# Shaping a minibinder to the surface of ClpS

The binding site on ClpS, the bacterial adapter protein of the ATP-dependent Clp protease, mixes oily side chains with acids, bases and exposed backbone. A binder has to cover the nonpolar patches without stranding polar groups away from water. Everything said here about structure and binding was predicted by computer, and none of it was measured in an assay.

Target sequence: MPKGKPRAKPEGDVEVVTEKGTRTEKPRLWRVILHNDDYTTMEFVIEVLTSVFNKTAAEATDLMWQVHRRGACVAGVYTHEVAETKIGRVEAMAREAEFPFLATMERDE

Starting minibinder, 64 residues: MEENREELMEEAETAYKRLMRLMEDGDYDDDTIDNLFRKIISLAEKIDDDLVKKFIKGFSYFKI

Predicted structure:
């Protein structure tokens, strides 16, 4: 796990990701990945993207089509703690709707 | 600008009806459906947010 050592602090409660050019002293960022499956509806994915990741309807539709065509999309880039919180919200929504919709996170390199 | 709004509404409803017809056939092309989704959302955003929500509800018929 050479990249599983998070240095993020709970400073980023905003969905907007930082630009490149970070110094080595800044927290590492994590991208949240949404994954395709054969059961989750397109409406549900758009609802997740708008409500959890604060996308507009147009942005959410574009990302939803990326999931459909490419198998996954990057929903956003956050500090470790914020990304974990957003994944938890997606998991709760998917559980309530009874969809197998999967969200994961990985280091944004 | 009421005439422009009415034209946008008619175009959005036409695209929505086409989408529902393609869904009913069940043998749709991904590019066609993608283009209709994008067109419907783009038109609805120019009209009002409630219409956007109405059209997105129709997307419940499609799986990712």
């Amino acid at each position: 796990m050479p990249k599983g050592k998070p240095r993020a602090k709970p400073e980023g409660d905003v969905e907007v990701v930082t630009e490149k050019g970070t110094r080595t002293e800044k927290p590492r960022l994590w991208r949240v990945i949404l994954h395709n499956d054969d059961y989750t509806t397109m409406e549900f994915v758009i609802e997740v993207l708008t409500s959890v990741f604060n996308k507009t309807a147009a942005e959410a539709t574009d990302l939803m089509w990326q999931v459909h065509r490419r198998g996954a999309c990057v929903a956003g880039v956050y500090t470790h703690e914020v990304a974990e919180t957003k994944i938890g919200r997606v998991e709760a929504m998917a559980r309530e709707a009874e969809f197998p919709f999967l969200a994961t996170m990985e280091r944004d390199e | 600008m009421e005439e422009n709004r009415e034209e946008l509404m008619e175009e959005a409803e036409t695209a929505y009806k086409r989408l529902m017809r393609l869904m009913e056939d069940g043998d749709y092309d991904d590019d066609t459906i993608d283009n209709l989704f994008r067109k419907i959302i783009s038109l609805a955003e120019k009209i009002d947010d409630d219409l956007v929500k109405k059209f997105i509800k129709g997307f419940s018929y499609f799986k990712i």

At the start, the binder's second helix lay across the target's Thr61, Asp62 and Trp65, and its third helix across the target's Met42, Glu43 and Ile46. A short tail ended in the binder's Ile64, lodged among the target's Asn36, Thr40, Val45 and neighbouring residues. Each design was made from the best one so far, called the baseline, and compared with it. All swaps were in the binder.

## The third and first helices

Our model suggested that F59P severely hindered recognition of the target. In the third helix, the binder's Phe59 had rested against the target's Met42, Glu43 and Ile46, but the variant had no reliable placement. Proline removes the aromatic ring and a backbone hydrogen-bond donor, so both packing and helix shape may have suffered.

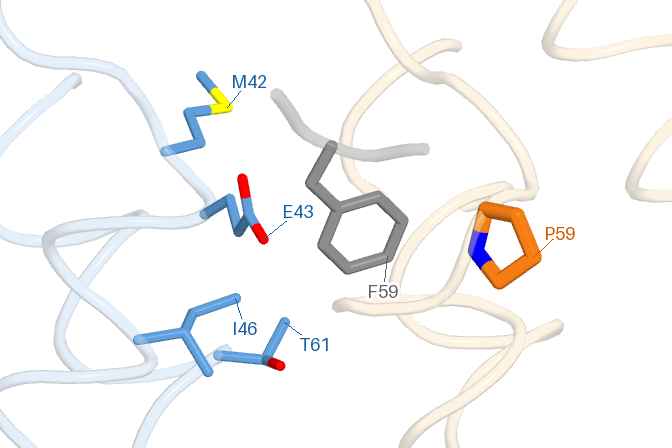
F59P overlaid on the earlier pose near the target's Met42, Glu43 and Ile46, with the old side chain gray, the new one orange and target residues blue. Here and below, any dashes link polar atoms that lie close in one sampled model; the text follows the consensus of the predictions, so the two can differ.

Between the baseline and the R18E variant, the better predicted binder was the variant, which became the baseline. Neither side chain at this first-helix position held a contact with ClpS, but the binder's Met23 and Tyr28 now reached the target's Trp65. The charge reversal probably acted indirectly, through the binder's fold or overall charge.

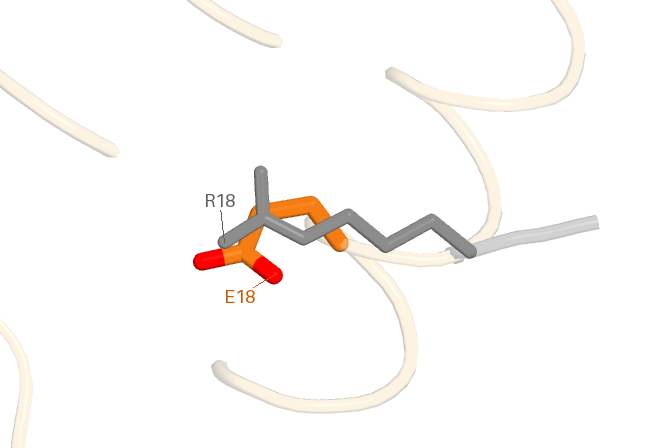
R18E, with no target residue close enough to be drawn.

S60A brought a predicted gain in affinity and was carried forward. Like serine, the third-helix alanine lay against the target's Glu43, and its stronger preference for helices may have helped. The binder's Asp30 also moved from the target's Arg69 to Trp65 and His68, while its Asp31 formed a salt bridge with Arg69. The binder's Met23 and Tyr28 left Trp65.

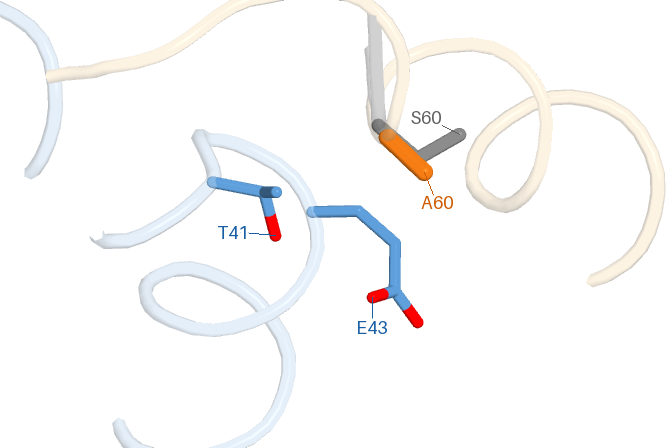
S60A beside the target's Thr41 and Glu43.

## The C-terminus and second helix

Together, I33M, A60I and I64M were predicted to hinder recognition greatly. The binder's Met33 still met the target's Trp65, but its Ile60 only grazed the target's Thr41 and Glu43. The new terminal methionine stayed in the pocket, exchanging contacts with the target's Asp37 and Phe101 for Val67 and others. No single swap could be blamed.

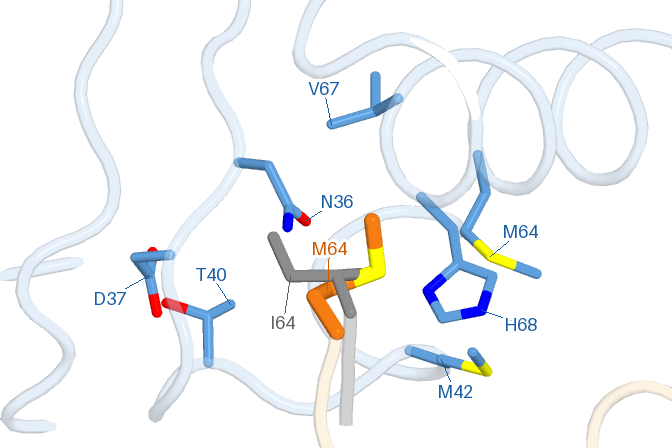
I64M among the target's Asn36, Thr40, Met42, Val67 and His68.

Set against the D30H variant, the baseline was by far the better predicted binder. In the second helix, the binder's Asp30 had touched the target's Trp65 and hydrogen-bonded to His68. With histidine, the model found no convincing arrangement, perhaps because nothing in this sequence made up for the lost bond and negative charge.

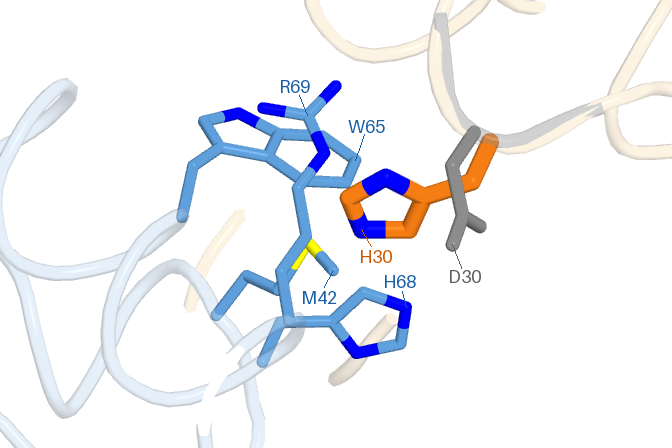
D30H overlaid on the earlier pose near the target's Trp65, His68 and Arg69.

For I41M, the prediction was a large loss in affinity. This second-helix side chain kept the target's Thr61 and traded Ala57 for Ala58. Farther off, the binder's Asp30 left the target's Trp65 and His68, and replaced Asp31 as the partner of the target's Arg69. That rearrangement may have mattered more than the local change.

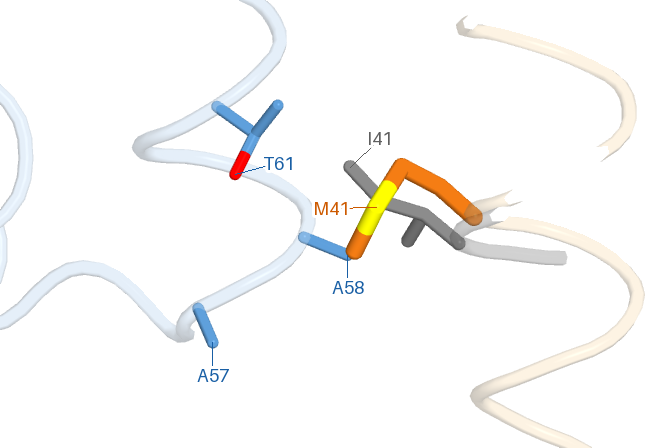
I41M by the target's Ala57, Ala58 and Thr61, with the old binder overlaid on the new pose.

The model indicated that I64V sharply weakened recognition. Valine, one carbon shorter, kept the backbone hydrogen bonds to the target's Thr40 and His68 and gained Val67, but lost Asp37 and Phe101. The binder's Asp30 and Asp31 again gave up their baseline contacts, so pocket fit alone need not explain the drop.

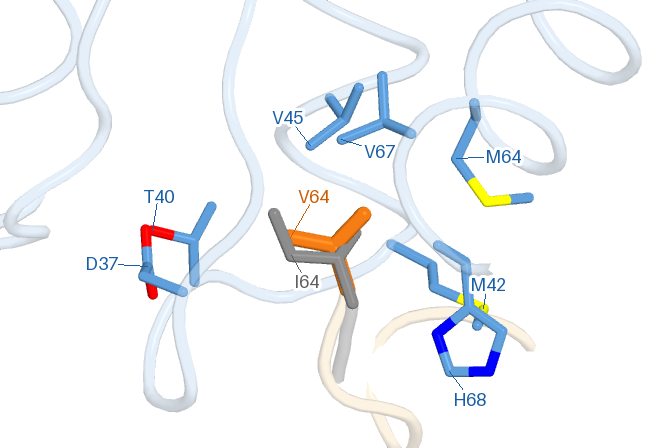
I64V among the target's Thr40, Met42, Val45, Met64 and His68.

Of the baseline and the D34G variant, the baseline was expected to bind better. The binder's Asp34 had hydrogen-bonded to the target's Trp65 and formed a salt bridge with Arg69, whereas glycine held no contact. An acid seems well suited to this pair of hydrogen-bond donors, and glycine may also have loosened the second helix.

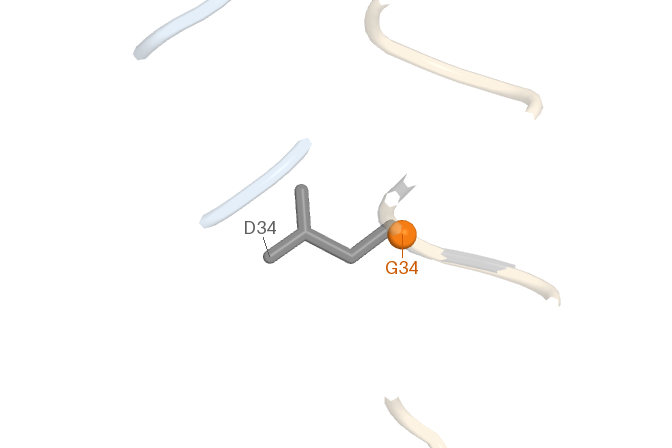
D34G with the old binder overlaid on the new pose and no target residue near enough to be drawn.

## The second helix and the tail

Combining I33L, R38Q and K63A gave a large predicted loss in affinity. In the baseline, the binder's Ile33 touched the target's Trp65, its Arg38 paired with the target's Asp62, and its Lys63, in the tail, leaned on the target's Tyr39. The variant could not be docked reliably. Removing two positive charges near acidic target residues may have hurt, but the swaps were not separated.

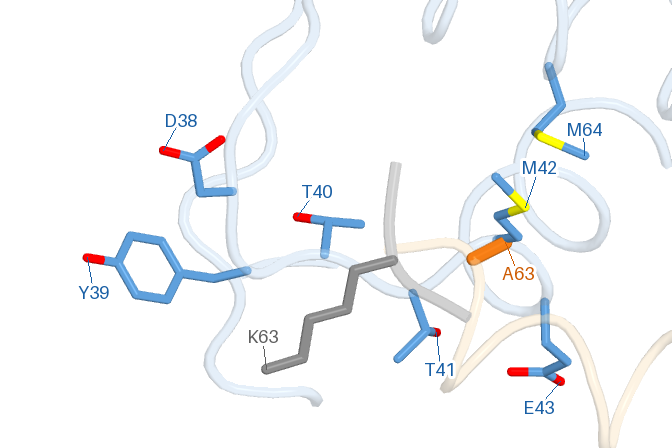
K63A overlaid on the earlier pose near the target's Asp38, Tyr39 and Thr41.

Our model suggested that I33E, R38L and F62M together badly impaired recognition, and it gave no dependable complex. These swaps put a charge where isoleucine had met the target's Trp65, removed the salt bridge to the target's Asp62, and took a ring off the target's Met42. Any of them could have contributed.

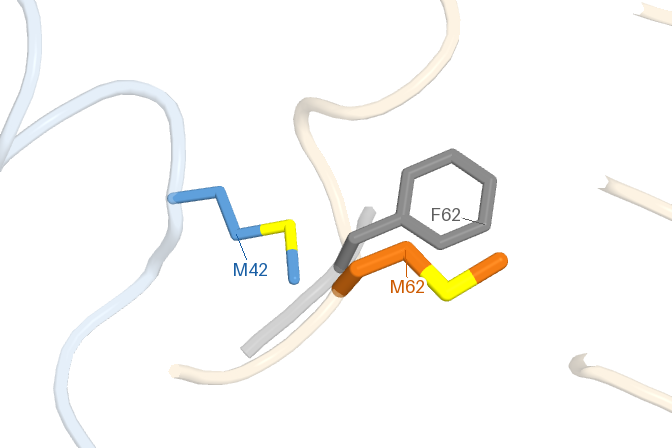
F62M next to the target's Met42.

Compared with the F62L variant, the baseline was a far better predicted binder. The binder's Phe62 had both lain against the target's Met42 and formed a backbone hydrogen bond with it. Leucine could in principle do the same, yet no trustworthy pose emerged. The flat ring may be needed to hold the tail in place.

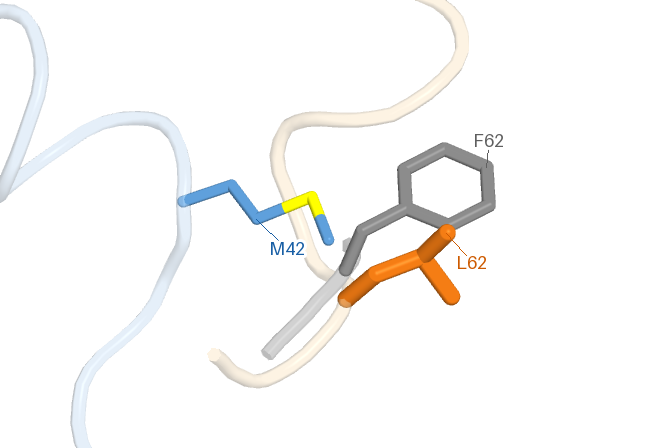
F62L next to the target's Met42.

R38K registered a large loss in computed affinity. Lysine preserved the salt bridge to the target's Asp62 and was no longer close to the like-charged Arg69. However, it lost arginine's packing against that aspartate, and the binder's Ile41 came off the target's Thr61. Charge alone apparently could not replace the broad guanidinium group.

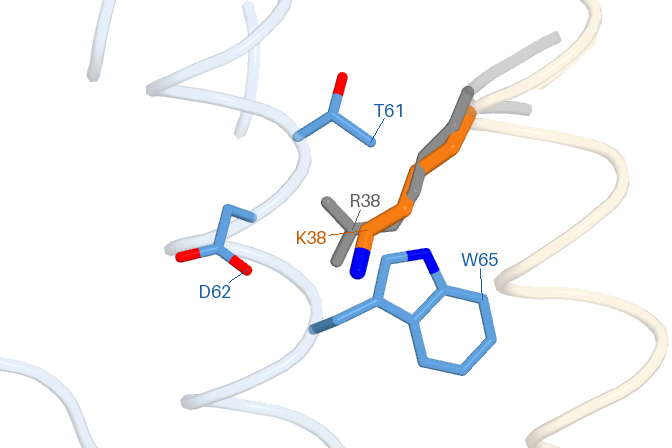
R38K near the target's Thr61, Asp62 and Trp65.

## The pocket and the target's helical face

The model suggested that D30H, I33Q and I64V together enhanced recognition, and this design became the baseline. The binder's His30 now lay against the target's Arg69, and its Gln33 hydrogen-bonded to that arginine instead of touching Trp65. Its Leu19 and Met23 moved onto Trp65, while Val64 kept the terminal backbone bonds. The salt bridge from the binder's Asp31 was lost.

D30H and I64V had each fared far worse alone, so their effects depended on context. Glutamine may have enabled the new arrangement, but it was never tried by itself.

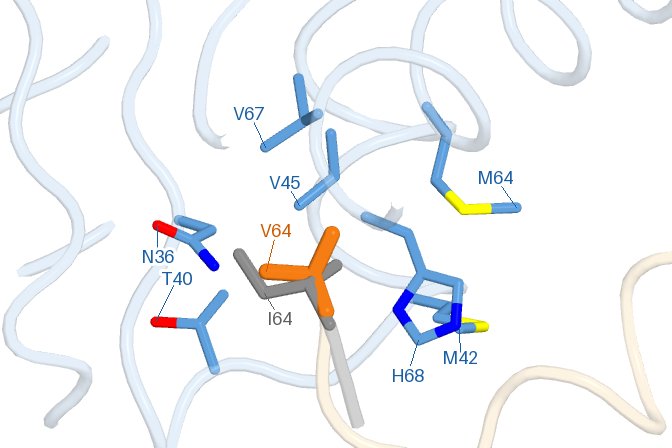
I64V among the target's Asn36, Thr40, Met42, Val45, Val67 and His68.

Between this baseline and the F59L variant, the prediction strongly favored the baseline. Leucine still touched the target's Met42 and Glu43, but lost phenylalanine's reach to the target's Met64 and its backbone bond with Glu43. The binder's Leu19 and Gln33 also lost their respective partners, the target's Trp65 and Arg69. A smaller hydrophobe seemed unable to support the same interface.

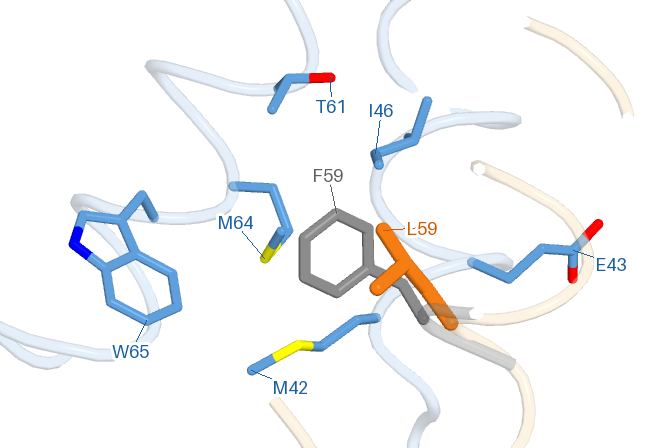
F59L near the target's Met42, Glu43, Ile46 and Met64.

Made on the new baseline, I41M yielded a predicted gain in affinity and was kept. Isoleucine had touched only the target's Thr61, and the longer methionine also reached Ala58, which the binder's Glu45 vacated. The same swap had previously disturbed a network around the binder's Asp30 and Asp31. With that network already replaced, the extra reach may have come at less cost.

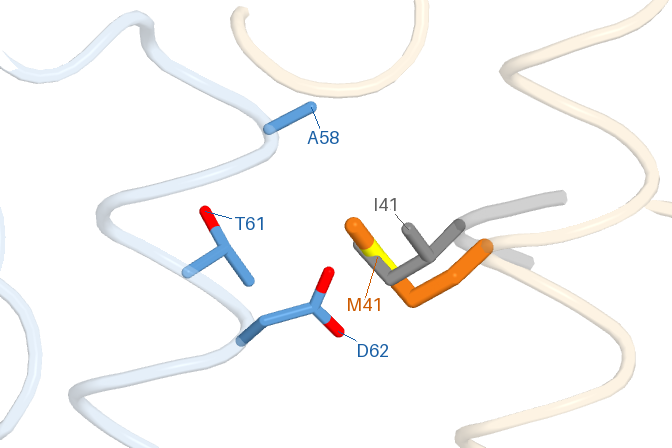
I41M by the target's Ala58, Thr61 and Asp62.

## The first and third helices

According to the model, M20V hindered recognition. Neither residue at this first-helix position made a lasting target contact, though the binder's Phe59 lost its backbone bond to the target's Glu43. The contacts explain little here, but valine is a poorer helix former and may have disturbed the fold.

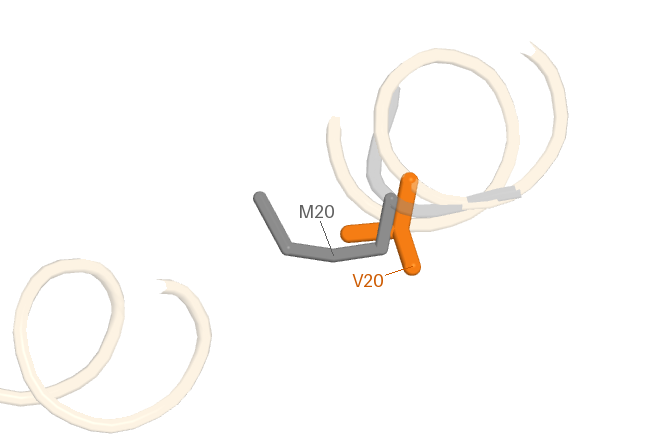
M20V, with no target residue within drawing range.

Against a variant carrying F37S, F59Y and K63G, the baseline was much the better predicted binder. The binder's Phe37 had covered the target's Thr61, Asp62 and Trp65, its Phe59 the target's Met42 and Met64, and its Lys63 the target's Asp38 and Tyr39. The variant found no credible placement. A missing ring, an added hydroxyl and a floppier tail were all possible causes.

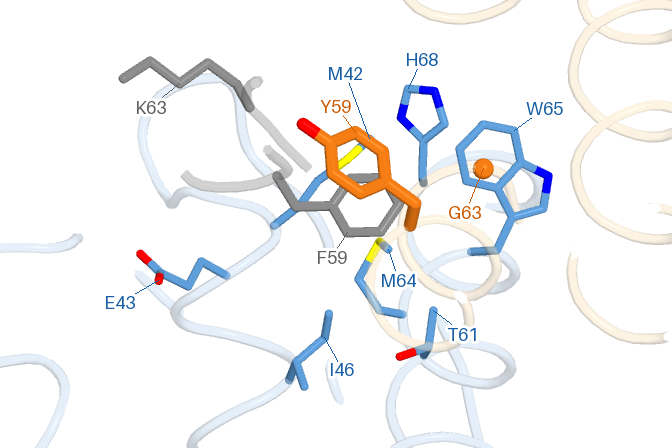
F59Y and K63G overlaid on the earlier pose near the target's Met42, Glu43, Met64 and Trp65.

L19D came with a steep predicted loss in affinity. From the first helix, the binder's Leu19 had rested on the target's Trp65, and with aspartate the pose became uncertain. A short, charged side chain is probably a poor partner for the nonpolar surface of that ring.

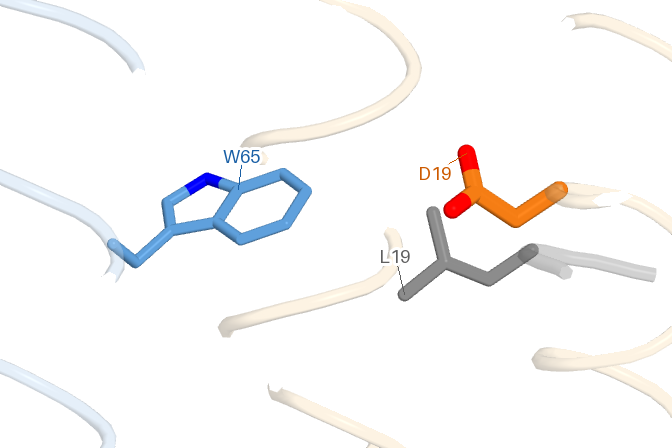
L19D overlaid on the earlier pose beside the target's Trp65.

Our model suggested that V52N greatly hindered recognition. The binder's Val52, in the third helix, had nestled against the target's Ala57 and Ala58, and the variant lacked a well-defined pose. Alanine methyl groups offer an amide no hydrogen bonds, so asparagine may have given up water for little return.

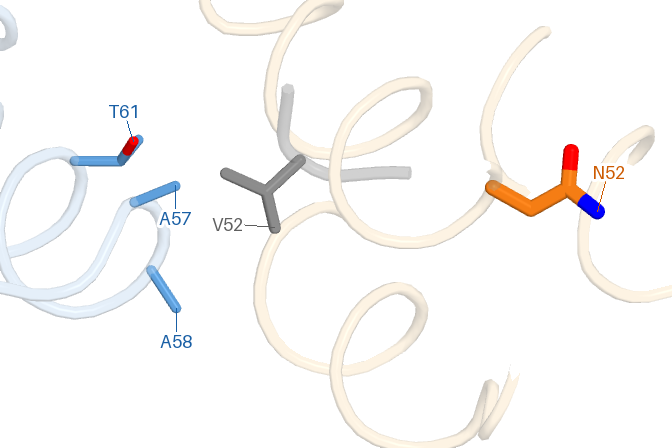
V52N overlaid on the earlier pose near the target's Ala57, Ala58 and Thr61.

## What ClpS asks of a binder

The best design carried R18E, D30H, I33Q, I41M, S60A and I64V. It was predicted to bind far better than the starting sequence, with a confidently modelled interface.

Final sequence: MEENREELMEEAETAYKELMRLMEDGDYDHDTQDNLFRKIMSLAEKIDDDLVKKFIKGFAYFKV

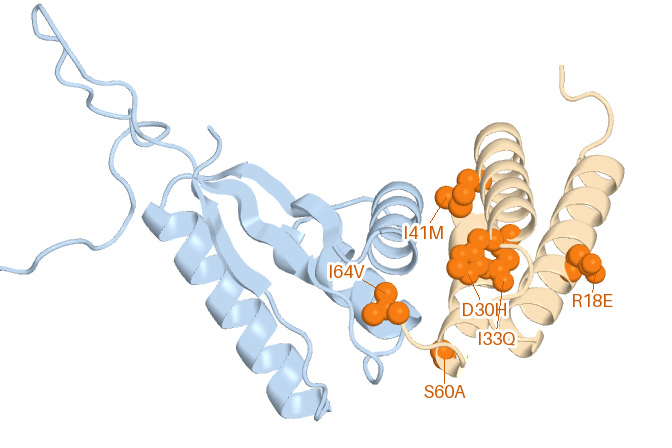
The final complex, with the target pale blue, the binder pale orange and side chains that differ from the start shown as orange spheres.

The predictions favored phenylalanine at binder positions 59 and 62, both against the target's Met42, and a branched hydrophobic C-terminal residue whose backbone bonded to the target's Thr40 and His68. The target's Trp65 was covered by the binder's Leu19, Met23 and Phe37. The target's Ala57, Ala58 and Thr61 likewise suited nonpolar partners, the binder's Val52 and Met41.

Around the target's Arg69, the predictions favored polar side chains: the binder's Asp34, together with His30 and Gln33, which arrived as a set with Val64. They also preferred alanine to serine at binder position 60, and glutamate to arginine at 18, away from the interface. Arginine beat lysine at binder position 38, although it held no steady contact in the final complex.

The changes to avoid, by these predictions, were shrinking the binder's rings at 59 and 62, putting polar groups at 19 or 52, and placing proline at 59, glycine at 34 or valine at 20. Swaps at binder positions 30, 41 and 64 could only be judged in the context of the rest of the interface.